# Mutating a minibinder against an HTH arsR-type protein

The target is an HTH arsR-type domain-containing protein from Halobacteriales.

Target sequence: MSNNDFTRQMPTAAGDSDEPVTLMLEGEDVFAAADAIGSSSRWDLLTAIAAEPRSIGELVDILDLSKGTVSVHVSKFEEAGILEANYSVSDDGGVEKEITLAVEELTMDLTTI

Starting binder: SNVYEDADAKDDPFARLLKSGDRTPKAIASVIFDTVLKSKKGVAAIVDIDEDPNGNITITIRFYRGEAAAAVAKEPDRVRIRKRPQ

Folding the sequences together gives this model.
């Protein structure tokens, strides 16, 4: 069985729209997003998370950056609405923080900046 | 010696742009274009930079996940600049 579908499919109920999660930014909100994506190391972080959700520790290992730097990068994306954190309880009773993409599309309208 | 968090940000063209005071749409779009091209791990997104005849710029970024992310990261046309005539 081949899984060549790169488009995420979600079940739809009658009357519901199966629309992608889209973030539309203008004015000052554009700058938070531009700051977040305006560094190649932050783009590398996005690519690692897009491949699959990641913990902070995994991002540290993948990106070869300090934990402090990774945390700041993630925080910038969270403030911009591009990434979100999900929490779960691990087998040893600890809390696992996992970072995922919060949006499927971002539009930055630079007309009003 | 301890490398500051700023070592990762020393190649941070948007921070430099803001410090210079240049907040024009073209400058911002140029920084984003160059930054995406310099990504070492690839880019799991398609980035469209559209300019209309009035000079208004819109940047649209579509993210891809899972196996599609790996495929998109290898696409040669991941970052596109499109100018609409008239």

Nothing here is measured in a lab: every structure is computed, and each effect is called from the predicted interface.

## Design 1: A29V

Computed against the starting binder, A29V is flat for binding. In the binder's third helix, Ala29 has no steady target contact, and valine just grazes target Leu110, probably too lightly to matter. The starting binder remains the incumbent.

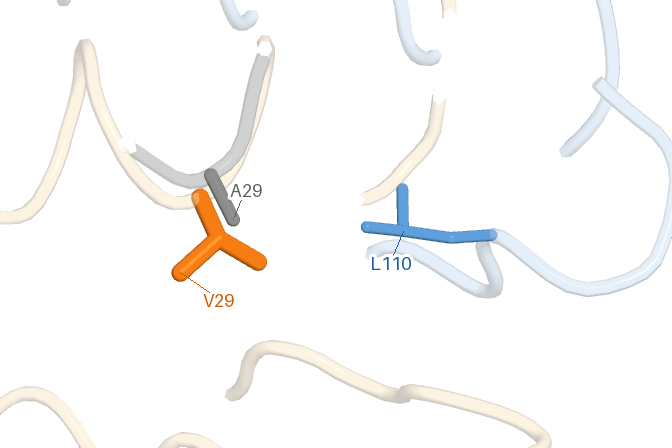
A29V beside target Leu110, with the old side chain gray, the new one orange and target residues blue. These views use one predicted model apiece and draw its polar contacts as dashes; some don't hold up in repeat predictions, and the text doesn't count them.

## Design 2: I59W

Given I59W, the binder is predicted to bind far worse. Position 59, on its second strand, keeps a backbone hydrogen bond to target Met108 and contact with target Leu110. However, binder Ile28 loses Leu110, suggesting that the large indole crowds the hydrophobic core. Ile59 stays.

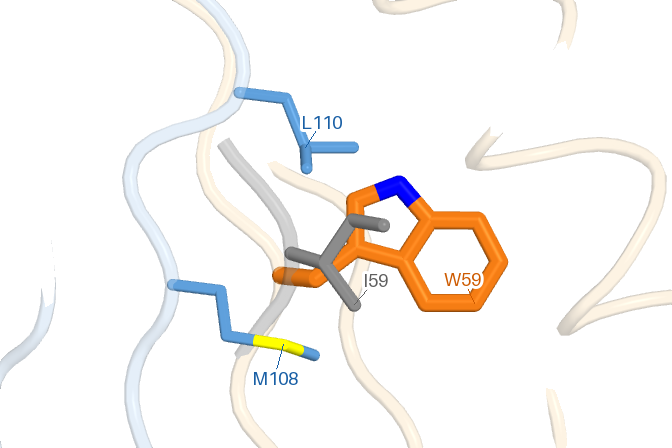
I59W with target Met108 and Leu110.

## Design 3: I32M

For I32M, predicted binding is lower. Ile32, in the binder's third helix, rests against target Ile37, and methionine also reaches target Ala34 and Met108. More contacts need not mean a better fit: a compact, branched side chain may suit this space better than a flexible one. The mutation is dropped.

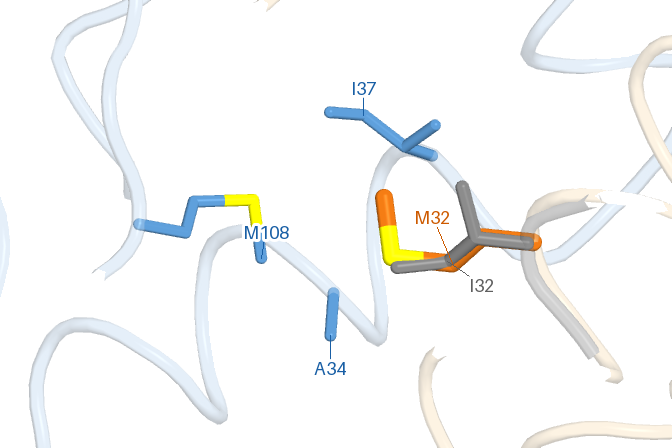
I32M with target Ala34, Ile37 and Met108.

## Design 4: I59S

Computed against the incumbent, I59S is negative for binding. Serine keeps the backbone bond to target Met108 and still meets target Leu110, but a small polar group probably underfills this greasy site. With tryptophan also unfavorable, a medium hydrophobic residue looks best suited, and isoleucine is kept.

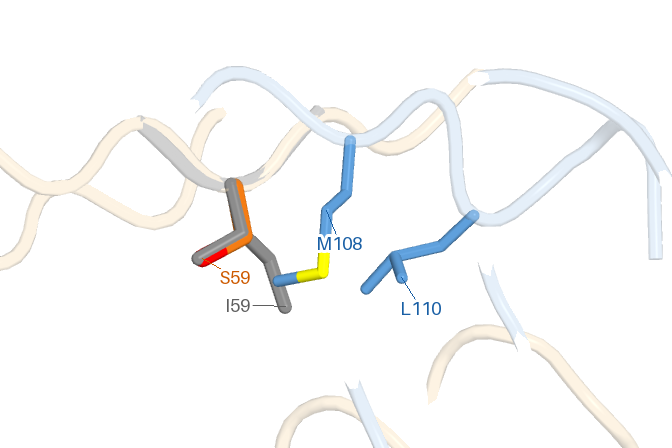
I59S with target Met108 and Leu110.

## Design 5: P13Y

If the binder carries P13Y, it is expected to bind better. Pro13, at the start of its second helix, only brushes target Gly38, whereas Tyr13 forms a backbone hydrogen bond with it. Nearby, binder Asp11 gains a backbone bond to target Ser40, and binder Asp12 meets target Ser39.

Proline has no amide hydrogen to donate and restricts the backbone, so removing it plausibly lets this stretch settle against the target. P13Y becomes the incumbent.

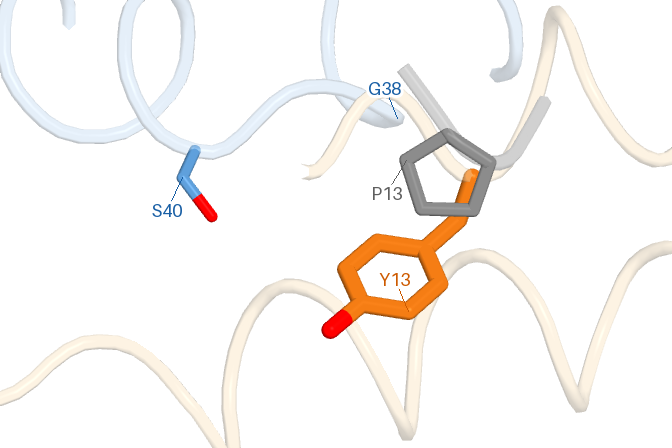
P13Y with target Gly38 and Ser40.

## Design 6: R65K

For R65K, predicted binding is steady. Both residues carry a positive charge, and from this binder loop both make only glancing contact with target Ala50. The incumbent is unchanged.

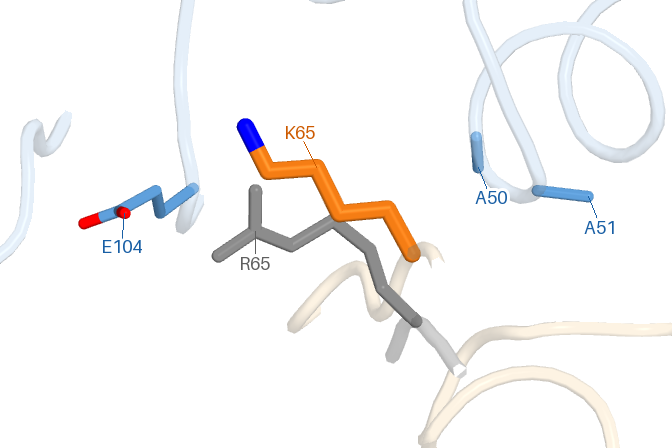
R65K with target Ala50, Ala51 and Glu104.

## Design 7: F14L

Computed against the incumbent, F14L is negative for binding. Phe14, in the binder's second helix, covers target Ala34, Asp35 and Gly38 and makes a backbone bond to Gly38. Leucine retains only Asp35, and the contacts of binder residues 11–13 with target Gly38–Ser40 disappear. A flat ring probably anchors this segment on the shallow surface that alanine and glycine leave. Phe14 stays.

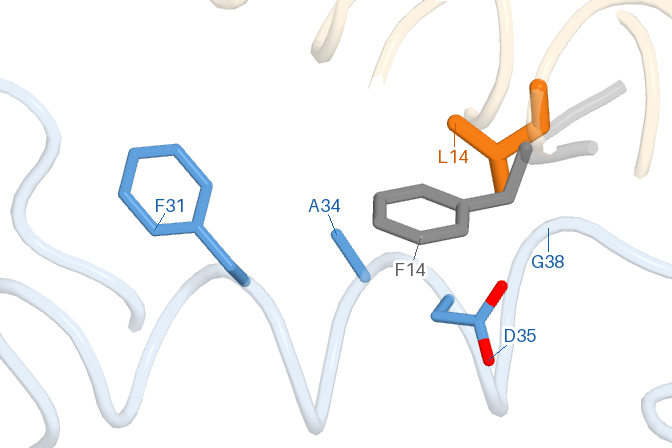
F14L with target Phe31, Ala34, Asp35 and Gly38.

## Design 8: I32W+I59F

Given I32W+I59F, the binder is predicted to bind far worse. Both aromatic side chains add contact with target Met108, but the pose shifts, and binder Asp11 and Phe14 lose their backbone bonds to the target. Overfilling the core is a likely cause, though the blame cannot be divided. Neither mutation is kept.

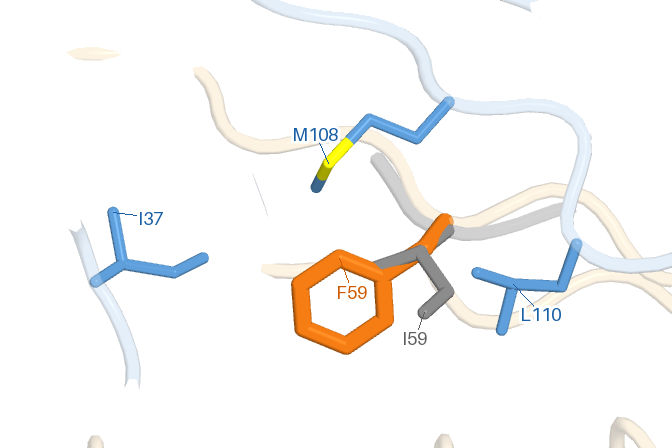
I59F with target Ile37, Met108 and Leu110.

## Design 9: P25I+T60Y

For P25I+T60Y, predicted binding is lower. In the binder's third helix, Ile25 keeps target Leu110 but gives up proline's contact with target Ile113. On the second strand, Tyr60 trades target Glu105 for Thr107. The pose shifts, and binder Asp12 loses its salt bridge to target Arg42. Either mutation could be responsible, and both are dropped.

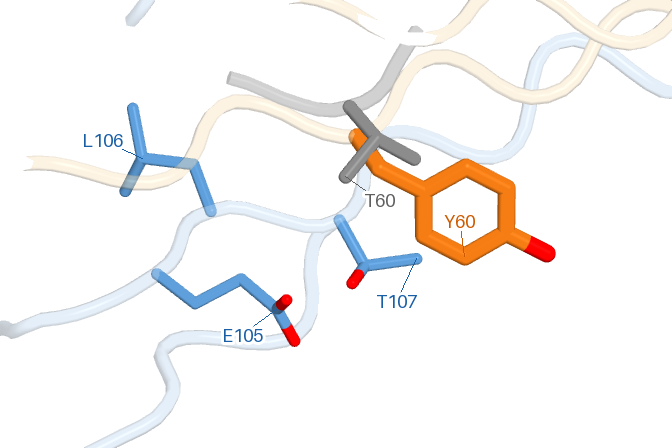
T60Y with target Glu105, Leu106 and Thr107.

## Design 10: T24W+A44T

Computed against the incumbent, T24W+A44T is negative for binding. Both binder loop positions go from little or no contact to more: Trp24 lies against target Phe31, while Thr44 meets target Ala51 and hydrogen-bonds to the backbone of target Thr47. These gains may not repay the loss of binder Asp11 and Asp12's contacts with target Ser39, Ser40 and Arg42. The pair is discarded.

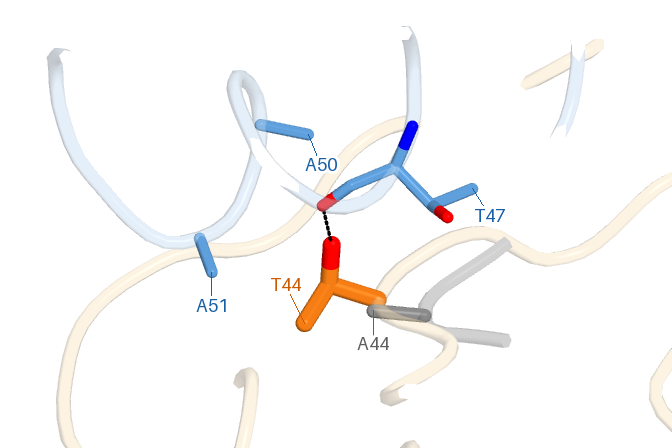
A44T with target Thr47, Ala50 and Ala51.

## Design 11: K41L+V43A

If the binder carries K41L+V43A, it is expected to bind no differently. Leu41 has less contact with target Asp44 than lysine does, and Ala43 loses target Trp43 while keeping target Thr47. These binder loop side chains appear to contribute little, unless their effects cancel. The incumbent stands.

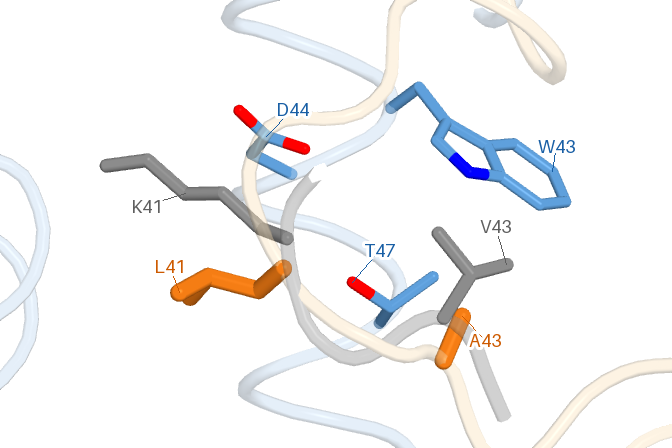
K41L+V43A with target Trp43, Asp44 and Thr47.

## Design 12: F14Y+G42P

For F14Y+G42P, predicted binding is higher. Binder Tyr14 preserves the ring and all of phenylalanine's contacts with target Ala34, Asp35 and Gly38. Binder Pro42 gives up glycine's faint touch on target Thr47.

The contacts do not explain the gain. Proline might stiffen its loop, or the tyrosine hydroxyl might suit a partly exposed site, but neither mutation is tested alone. Both join P13Y in the new incumbent.

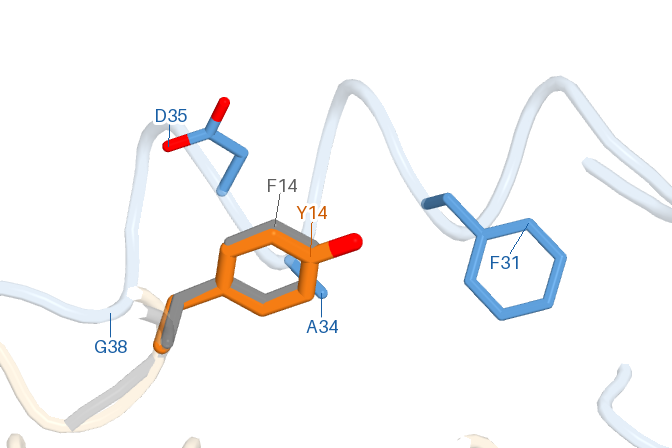
F14Y with target Phe31, Ala34, Asp35 and Gly38.

## Design 13: R65K

Computed against the new incumbent, R65K is flat for binding. Lysine loses arginine's marginal contact with target Ala50, again suggesting that this binder position bears little load. Arg65 stays.

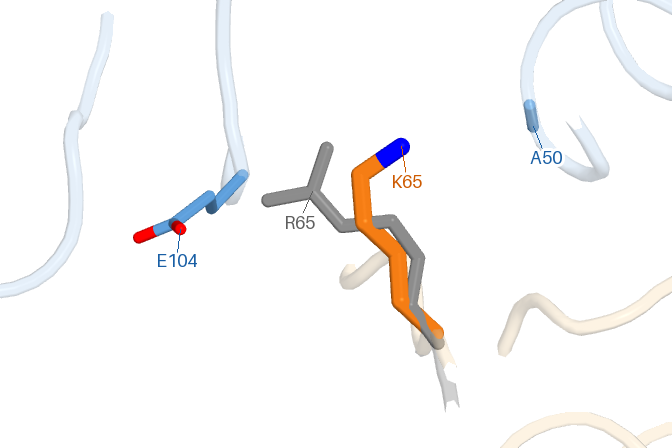
R65K with target Ala50 and Glu104.

## Design 14: A29F+F63L

Given A29F+F63L, the binder is predicted to bind far worse. Binder Phe29 finds no steady target contact. On the second strand, Leu63 keeps target Leu46, Leu101 and the backbone bond to Glu104, but loses Ala50. Binder residues 11–13 also lose contacts. Leucine may underfill its pocket, or Phe29 may disturb the binder's own packing. Both are dropped.

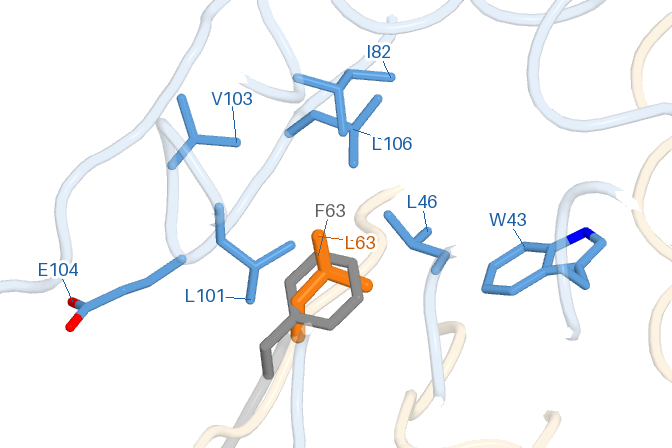
F63L with target Trp43, Leu46, Ile82, Leu101, Val103, Glu104 and Leu106.

## Design 15: D6E

For D6E, predicted binding is steady. Neither acidic residue makes a lasting target contact from the binder's first helix, so the extra length has nothing evident to offer. Asp6 is retained.

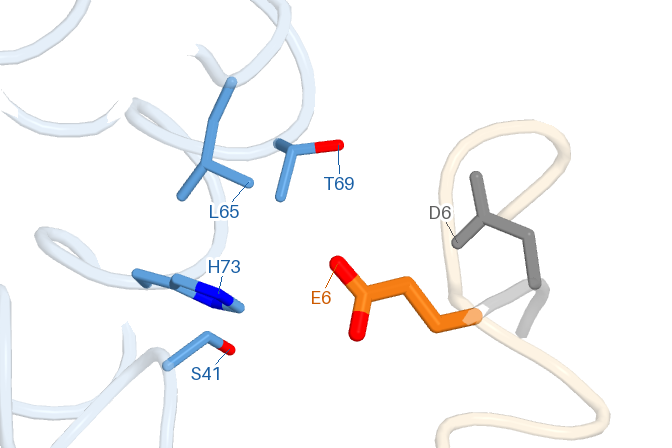
D6E with target Ser41, Leu65, Thr69 and His73, the old binder laid onto the new pose.

## Design 16: V31Y

Computed against the incumbent, V31Y is strongly negative for binding. Val31, in the binder's third helix, skims target Ala34 and Gly38. Tyrosine presses against Gly38 and hydrogen-bonds to its backbone, while binder Tyr13 loses its own bond there and binder Asp11 and Asp12 lose target Ser40 and Ser39. The ring seems to displace that segment, so valine stays.

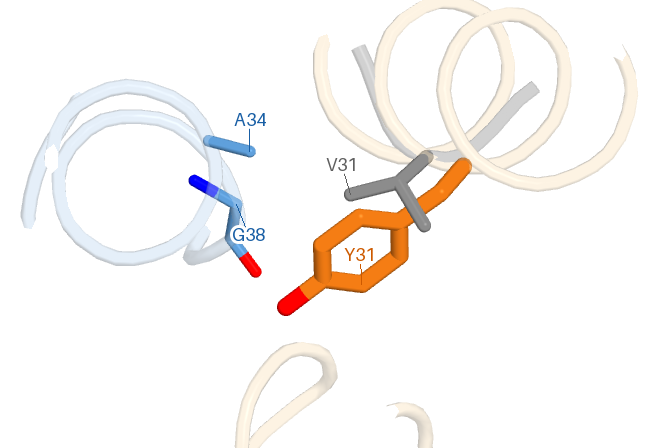
V31Y with target Ala34 and Gly38.

## Design 17: Y13A

If the binder carries Y13A, it is expected to bind no differently. Alanine preserves the backbone bond to target Gly38. This suggests that P13Y helps by removing proline, with the tyrosine ring adding little. The incumbent keeps Tyr13.

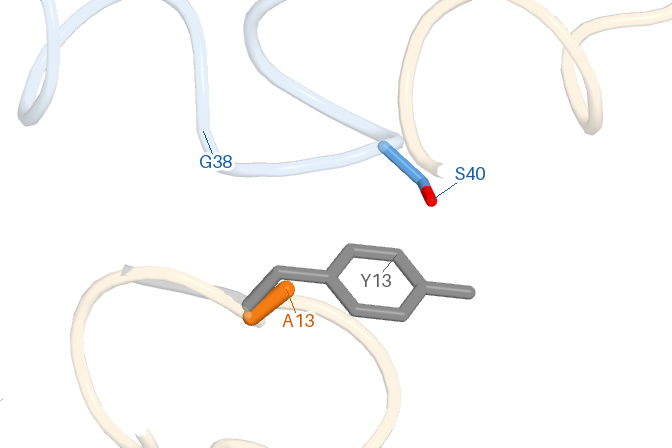
Y13A with target Gly38 and Ser40.

## Design 18: Y13I+V31W

For Y13I+V31W, predicted binding is far lower. Binder Trp31 lies against target Asp35 and Gly38 and hydrogen-bonds to the Gly38 backbone. Binder Ile13 has no steady contact, and binder Asp12 loses its salt bridge to target Arg42. The resemblance to V31Y points to bulk at position 31, though isoleucine may contribute. Neither is kept.

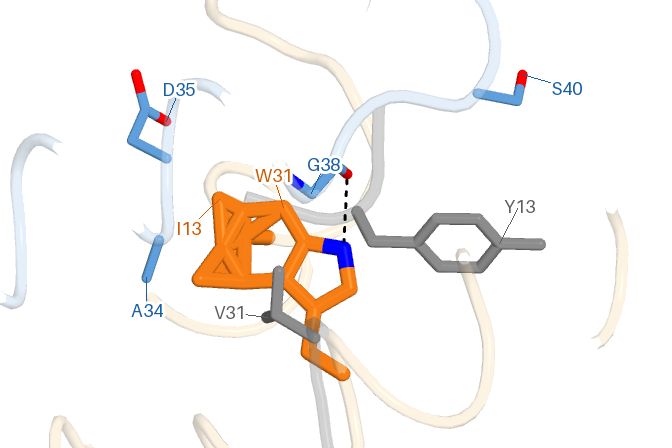
Y13I+V31W with target Ala34, Asp35, Gly38 and Ser40.

## What this target wants from a binder

The best design is design 12, carrying P13Y+F14Y+G42P. Its interface is confidently modelled, and it is predicted to bind better than the start.

Final binder: SNVYEDADAKDDYYARLLKSGDRTPKAIASVIFDTVLKSKKPVAAIVDIDEDPNGNITITIRFYRGEAAAAVAKEPDRVRIRKRPQ

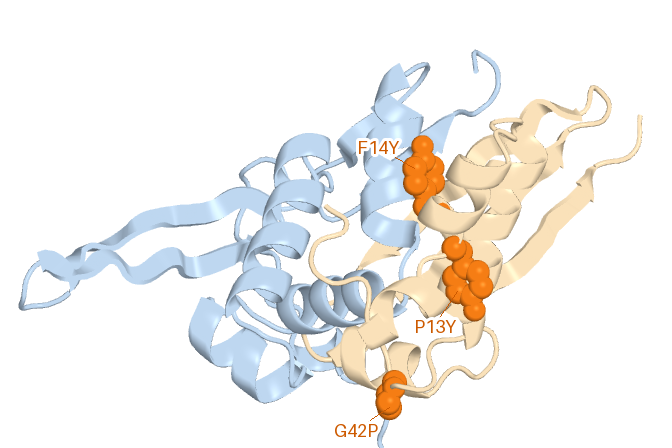
The whole final complex, with the target pale blue, the binder pale orange and side chains that differ from the start as orange spheres.

The predictions favor a binder strand that pairs with the target's backbone, joining binder Ile57, Ile59, Ile61 and Phe63 to target Leu110, Met108, Leu106 and Glu104 respectively. Beside it, binder Ile28, Ile32, Thr35 and Val36 cover a largely hydrophobic surface that includes target Phe31, Ile37 and Trp43. Isoleucine is preferred at binder positions 32 and 59, and Phe63 is worth keeping, although its replacement is never tested alone.

They also favor seating binder residues 11–14 against target Gly38–Ser40, with binder Asp12 reaching target Arg42. Binder position 13 needs a backbone free to hydrogen-bond, which tyrosine and alanine both provide, and position 14 prefers an aromatic ring. Tyr14 and Pro42 are supported only as a pair, while binder positions 6 and 65 tolerate conservative swaps.

In the binder, the predictions argue against proline at 13, leucine at 14, large rings at 31, and either bulky or small polar residues at 59. Above all, they warn against gaining a local contact at the cost of the backbone bonds around target Gly38.